# Changing a nanobody against a winged helix-turn-helix protein

A tryptophan at the end of a helix is the most distinctive residue of the site considered here. The target is a winged helix-turn-helix domain-containing protein from Gemmiger, possibly a single domain of it, and the binder is a nanobody. All the structures and binding outcomes that follow come from computational prediction, and none has been measured.

Target sequence: MLPTQTECPLQYADIELWPDGRTLQHGVPVALSPTERALLAAFILQAGRALSRRQLLAQVWGVAGGLRTRTVDIHVNHLRRKLGPGLRLVTVFGVGYRLEREG

Starting nanobody: QVQLQESGGGLVQPGGSLRLSCAASGDIPSNGFTGWYRQAPGHQRELVAVKDSDGSTMYTESVKGRFTISRDNARKMVYLQMNSLKPEDTAVYYCNAIIFDYGDGNGYLYFYWGQGTQVTVSS

Backbone model:
């Protein structure tokens, strides 16, 4: 029997991404698709860093080619709609997107 | 499935150095993130350093210039070199891997944590 892994979420503000697949905001479940959840994780892990659409395609979709960068925009819009302004995910014009660090 | 085991923690004086090691039991894919987190008593676990497959690194502000994350894929090891240690660096340090799996055309996110290794910086 494997030892119980420490349950620790990735956390940003009132948002928690749990290893068991749950996403909670202020303790309330939010339904994210697997890709939305993966994109959110990539932003949380790199908070404060401007990430290009190409970087996000590679990190989240594993794309060596074939997906359009508009896919990133669509999923970012989905995250913004589902999680609201507590997710300080900003567009960095000419570069990509950045999740602002919490102070 | 990946299992992670940290080592290299200990007691050190302020200004000293430690190198933490993290052994992985399986392959960490090229698209995965590897990282170190720490948790001091009474605090939430916080990110210290993360490294992605393209060699990009991110550090929390309080450790920039003092800590260096590195990865040896051949040995399945992740390291954290900690220099100029301060008492506020005292914490349990956890190795972490976050893996994006594209196996069936769906993106899945998997988290793996080690058991932790104690670092104590005391004057």
């Amino acid at each position: 029997m494997l030892p119980t892994q420490t349950e620790c979420p990735l956390q940003y503000a009132d948002i928690e991404l749990w290893p068991d697949g749950r996403t909670l905001q202020h303790g309330v479940p939010v339904a994210l698709s697997p890709t939305e959840r993966a994109l959110l994780a990539a932003f949380i892990l790199q908070a404060g860093r401007a990430l290009s659409r190409r970087q996000l395609l590679a990190q989240v979709w594993g794309v060596a080619g074939g997906l359009r960068t508009r896919t990133v925009d669509i999923h970012v819009n989905h995250l913004r709609r589902k999680l609201g302004p507590g997710l300080r995910l900003v567009t960095v014009f000419g570069v990509g997107y950045r999740l602002e660090r919490e102070g | 499935q990946v299992q992670l085991q940290e080592s290299g923690g200990g007691l050190v004086q302020p200004g000293g150095s430690l190198r933490l090691s993290c052994a992985a039991s399986g392959d960490i894919p090229s698209n995965g993130f590897t990282g170190w987190y720490r948790q001091a008593p009474g605090h939430q676990r916080e990110l210290v350093a993360v490294k992605d497959s393209d060699g990009s690194t991110m550090y929390t502000e309080s450790v920039k210039g003092r800590f260096t994350i590195s990865r040896d894929n051949a040995r399945k090891m992740v390291y954290l070199q900690m220099n100029s240690l301060k008492p506020e660096d005292t914490a349990v340090y956890y190795c972490n891997a976050i893996i994006f799996d594209y196996g069936d055309g769906n993106g899945y996110l998997y988290f793996y944590w080690g058991q932790g290794t104690q670092v104590t910086v005391s004057s």

Residues are numbered sequentially along each chain, without an antibody numbering scheme. Each mutant is made from, and compared with, the best design so far, called the incumbent.

1. F111I, in the binder's CDR3 loop, is predicted to be helpful. The phenylalanine lies against target L10, L17 and P19, a nonpolar patch in and beside the strands, and isoleucine touches the same residues. The smaller, branched side chain may fit the patch more comfortably, although the contacts alone do not show why. This mutant becomes the incumbent.

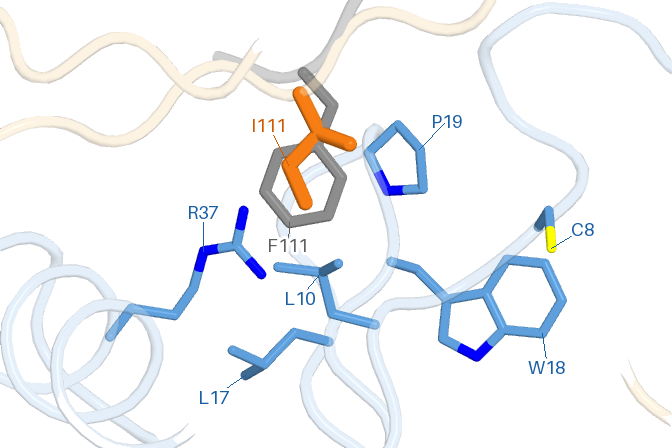
F111I beside target L10, L17 and P19, with the old side chain in gray, the new one in orange and the target's residues in blue. Only one of the repeated predictions is pictured each time, with dashes for its possible hydrogen bonds; the text goes by what most predictions agree on, which may be fewer bonds.

2. F100M, also in CDR3, comes out far behind in the prediction. In the incumbent, the ring rests on A38, A42 and V60 of the target's helices, whereas the methionine mutant cannot be placed reliably on the target. Such short target side chains plausibly leave room for a broad, rigid ring, which a flexible chain replaces poorly even though it is hydrophobic. F100 stays.

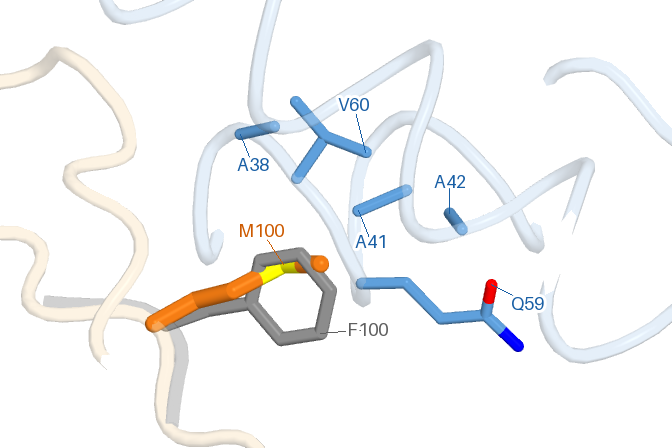
F100M with target A38, A41, A42, Q59 and V60.

3. F100G, at the same position, gives a predicted loss. Glycine keeps none of the ring's contacts, and the nanobody shifts on the target. Binder Y37, D52 and S56 gain hydrogen bonds to the target's L45 backbone, Q59 and Q55, respectively, while binder R45, M58 and I98 lose their packing on target C8, Q46 and L10. The new polar contacts apparently do not repay the lost packing, and the change is dropped.

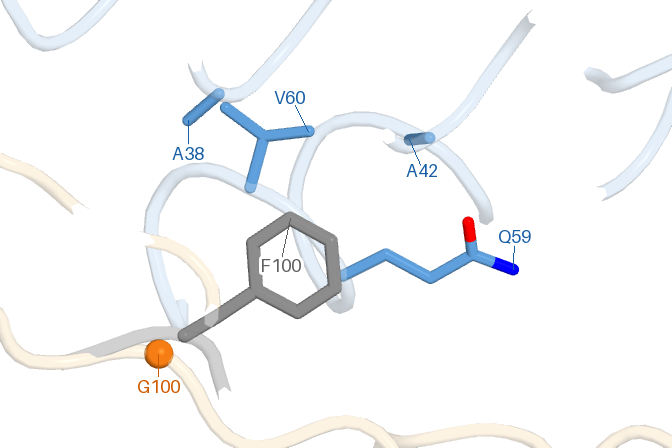
F100G with target A38, A42, Q59 and V60.

4. F33Y, in CDR1, underperforms in silico. The phenylalanine sits against target L45 and Q46. Tyrosine preserves that packing, extends it to target Q59, and forms hydrogen bonds with both glutamines. One possible explanation is that the added hydroxyl must give up water to enter the interface, at a cost that its new bonds do not cover. The incumbent keeps F33.

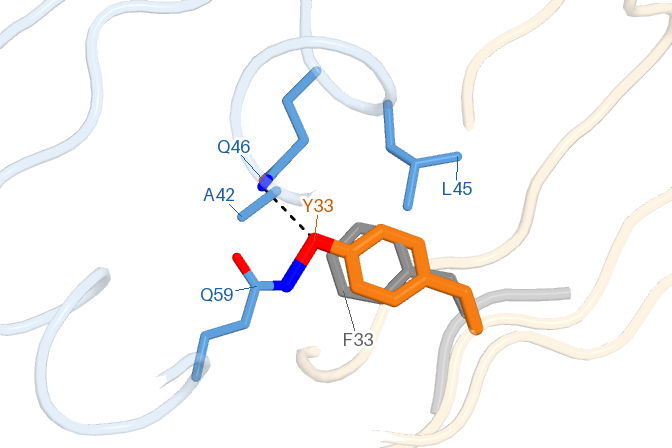
F33Y among target A42, L45, Q46 and Q59.

5. With N106S, in CDR3, the modelled interaction gets weaker. The asparagine only grazes target T35, and the shorter serine has no persistent contact with the target. So small a difference in contact does little to explain the result, though an effect on the shape of the loop is possible. N106 is retained.

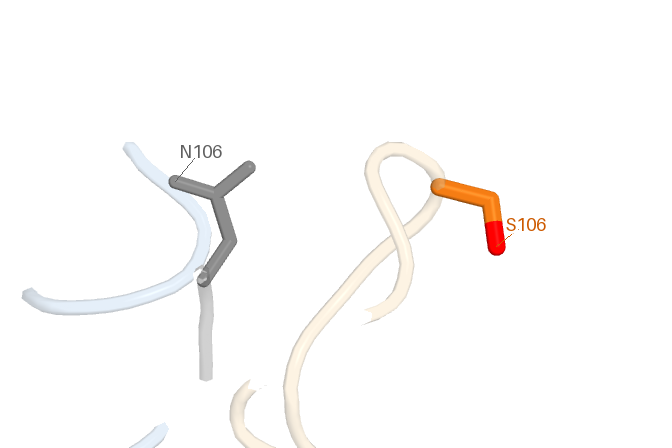
N106S, with the old binder superimposed on the new pose and no target residue near enough to draw.

6. Y102D, in CDR3, is predicted to be very harmful. The tyrosine covers target Q59, V60, W61 and G62, where a helix runs into a loop, and forms hydrogen bonds to the backbone of A58 and Q59. The aspartate mutant yields no trustworthy arrangement of the complex. A short, charged side chain probably cannot cover this surface, and it would be unwelcome near the carbonyl oxygens at a helix's C-terminal end. Y102 stays.

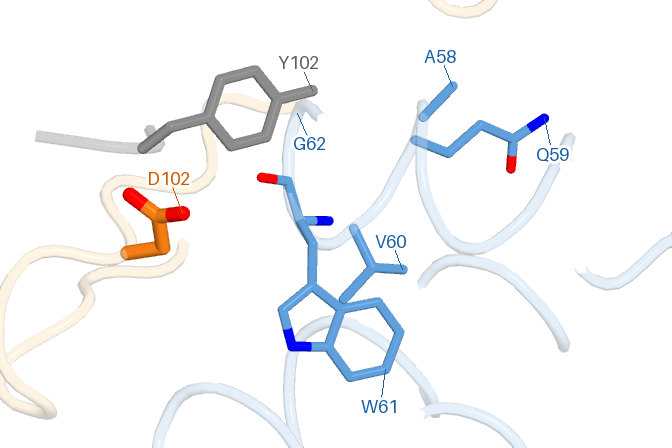
Y102D beside the target segment from A58 to G62.

7. T57A, in CDR2, comes out ahead in the prediction. Neither threonine nor alanine holds a contact with the target. The differences appear elsewhere: binder D54 gains a salt bridge with target R49, and binder W113 now lies against target E7. The benefit therefore seems indirect, perhaps arising from a small adjustment of CDR2. The incumbent now carries T57A/F111I.

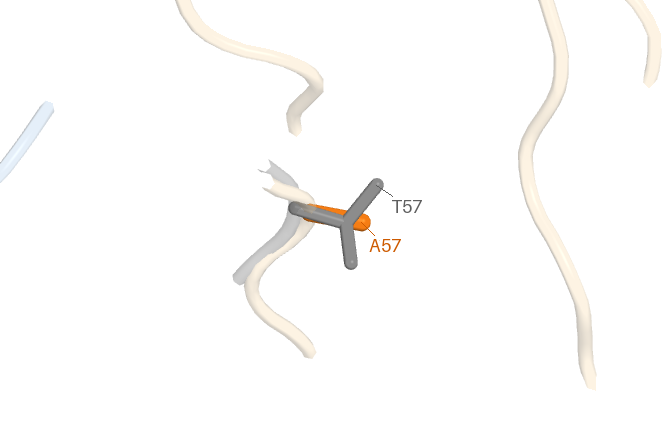
T57A, with no target residue close enough to be shown.

8. M58T, in CDR2, is predicted to be harmless but brings no advantage. Methionine leans on target Q46, while threonine makes no lasting contact, and the salt bridge between binder D54 and target R49 disappears. Neither interaction seems to contribute much, which is a reason for caution in crediting that salt bridge with the previous gain. The incumbent is unchanged.

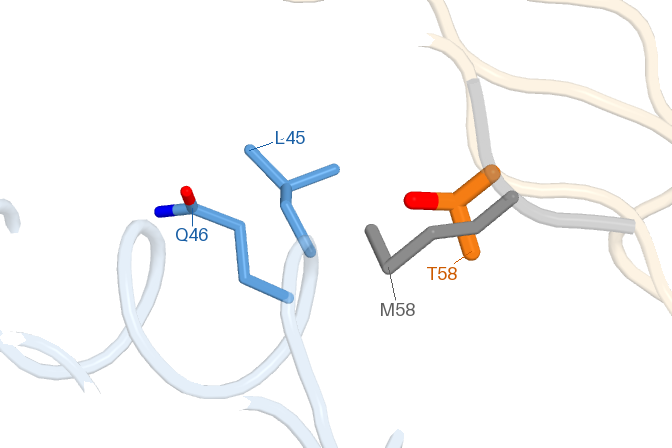
M58T near target L45 and Q46.

9. L109R, in CDR3, produces a large predicted loss. Leucine fits against R37, A38 and A41 on a target helix, and with arginine the prediction finds no dependable binding position. Burying a long, charged side chain against alanines is likely to be costly, and target R37 may add repulsion between like charges. L109 is kept.

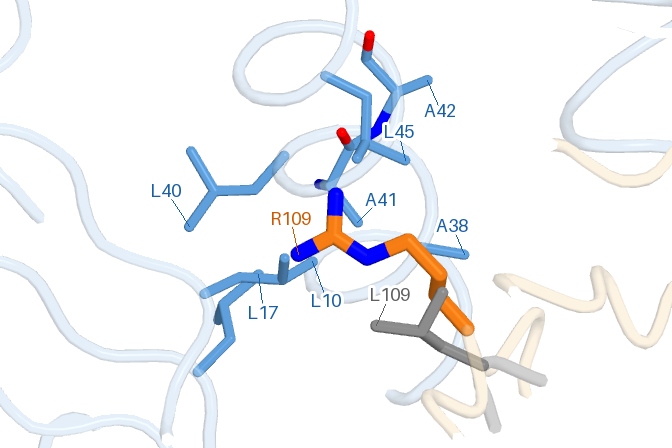
L109R superimposed on the earlier design's pose, with target residues including L10, L17, A38, A41 and L45.

10. S53E, in CDR2, comes out behind in the prediction. Serine brushes target Q59, and glutamate finds no stable partner. The salt bridge from binder D54 to target R49 is lost, as is the packing of binder W113 on target E7. A further negative charge between binder D52 and D54 may unsettle the loop. The change is not carried forward.

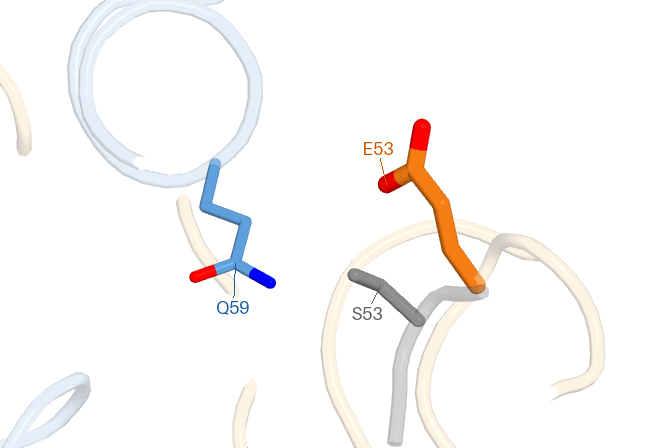
S53E near target Q59.

11. Y112V, in CDR3, is predicted to be harmful. Neither side chain engages the target consistently, so the contacts offer no explanation. The tyrosine might help to position its binder neighbours I111 and W113, which do reach the target. The incumbent retains Y112.

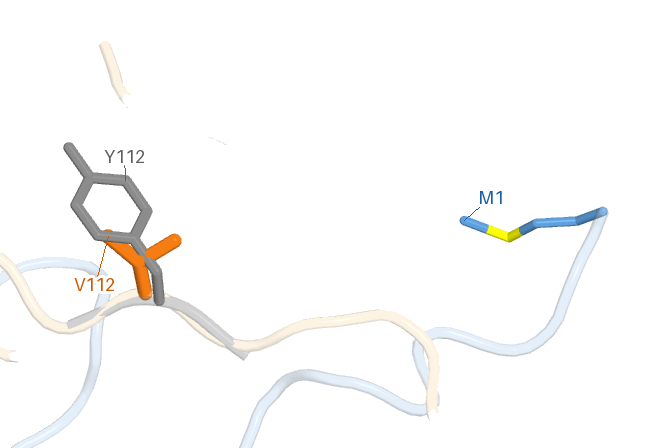
Y112V with target M1.

12. With G107V, in CDR3, the modelled interaction gets much stronger. Glycine already forms hydrogen bonds to target T35 through its backbone. Valine preserves these and adds a side chain that nestles against target T35, A38, V60 and W61. Elsewhere, binder N31 gains a hydrogen bond to the backbone of target Q59 and binder N106 meets target P34, while binder Y102 loses its packing on target V60. The likely source of the gain is that valine fills a largely nonpolar space between the helices from a backbone that is already anchored. The incumbent becomes T57A/G107V/F111I.

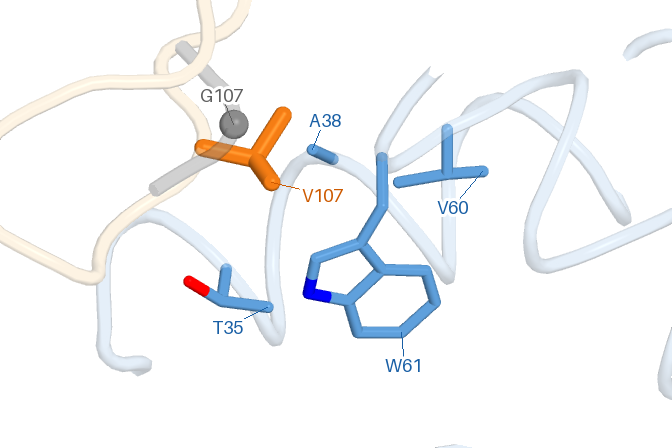
G107V among target T35, A38, V60 and W61.

13. F100A, in CDR3, underperforms by a wide margin in silico. In this incumbent the ring spans target A38, A42, Q59 and V60, whereas alanine only just reaches V60. Binder Y102 gains hydrogen bonds to the backbone of target V60 and G62, but binder L109 loses contact with target R37. Methionine, glycine and alanine have each fallen short here, which suggests that the site needs the ring's bulk and shape. F100 again stays.

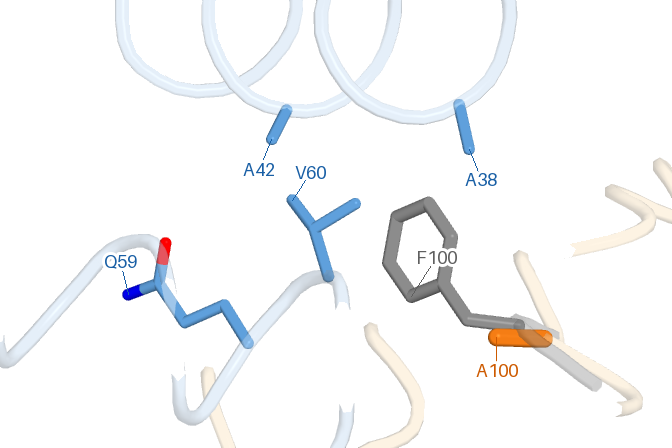
F100A with target A38, A42, Q59 and V60.

14. M58L, in CDR2, leaves the prediction about level. Both side chains rest on target Q46 and R49, so one hydrophobic residue simply stands in for another. Together with the neutral result for threonine, this points to a tolerant position. The incumbent keeps M58.

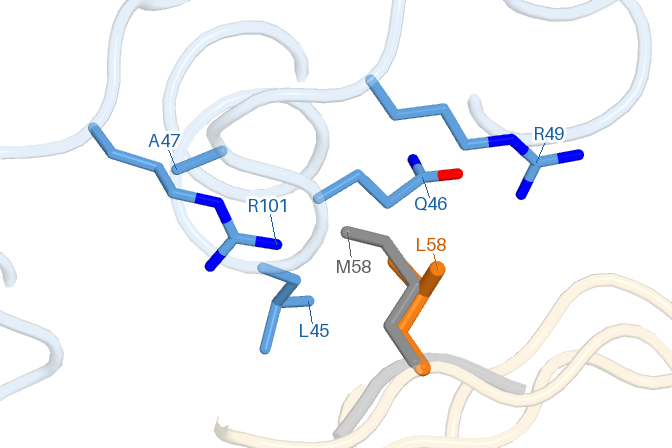
M58L with target L45, Q46, A47, R49 and R101.

15. Y108M, in CDR3, gives a predicted loss. Methionine touches target P34, as tyrosine does, but other contacts rearrange. Binder N106 leaves P34, binder N31 loses its hydrogen bond to the backbone of target Q59, and binder F33 no longer lies against Q59. In exchange, binder Y102 bonds to the Q59 backbone and meets target G62. Aromatic rings stack well on proline, and that pairing may steady the loop better than methionine can. Y108 is retained.

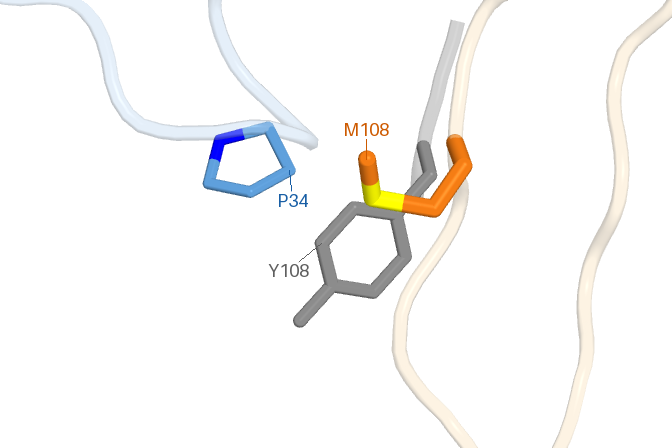
Y108M beside target P34.

16. With L109W, in CDR3, the modelled interaction gets much weaker. Leucine lies along target R37, A38 and A41, but the tryptophan mutant has no convincing placement on the target. Since both arginine and tryptophan fare badly here, charge cannot be the whole explanation. Both are larger than leucine, and the simplest inference is that the space against this helix is limited. The change is discarded.

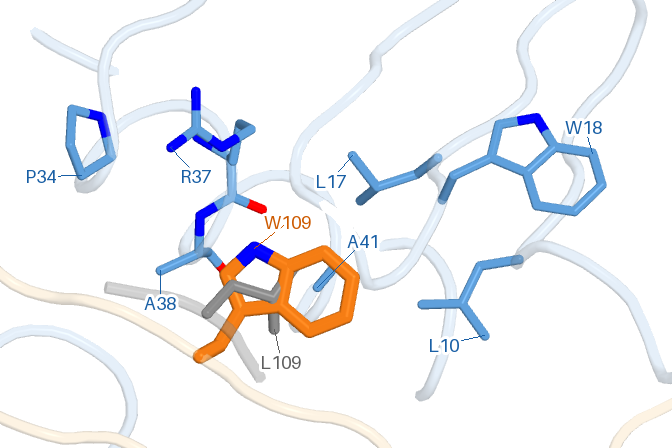
L109W with target residues including L10, L17, R37, A38 and A41.

The best design overall is T57A/G107V/F111I. It comes out far ahead of the starting nanobody in the prediction, and its interface is modelled with confidence.

Final nanobody: QVQLQESGGGLVQPGGSLRLSCAASGDIPSNGFTGWYRQAPGHQRELVAVKDSDGSAMYTESVKGRFTISRDNARKMVYLQMNSLKPEDTAVYYCNAIIFDYGDGNVYLYIYWGQGTQVTVSS

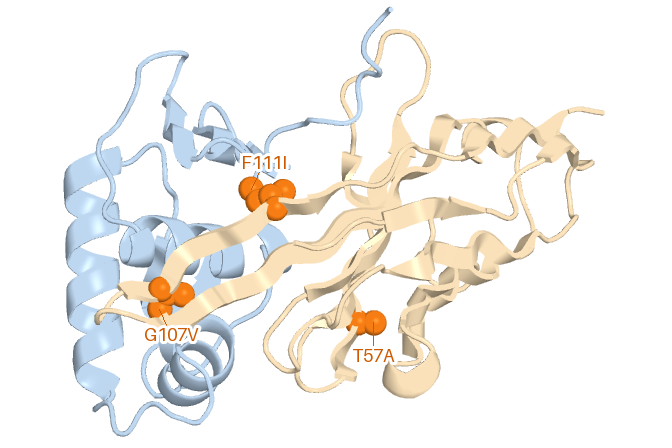
The whole final complex, with the target in pale blue, the binder in pale orange and the side chains of T57A/G107V/F111I as orange spheres.

Against this target, the predictions favor a CDR3 that lays closely fitted, mostly nonpolar side chains across the helices and the neighbouring strands. Binder position 100 does best with a phenylalanine ring over target A38, A42 and V60, and position 109 with a leucine against target R37, A38 and A41. Tyrosine at binder position 102 suits the helix end at target W61. A valine at position 107, the largest predicted gain, packs beside that tryptophan while its backbone bonds to target T35.

Around this core, the predictions prefer isoleucine at binder position 111 on target L10, L17 and P19, tyrosine at 108 on target P34, and phenylalanine at 33 on target L45 and Q46. Binder position 58 accepts methionine, leucine or threonine. Binder residues with little or no contact also matter, with A57, S53 and Y112 each preferred to the alternative tried, as is N106, which meets target P34 and T35 in the final design. The changes to avoid, on this computed evidence, are removing the binder's rings at 100, 102 or 108, putting a larger or charged residue at 109, and adding a polar group at 33 merely because it can form hydrogen bonds.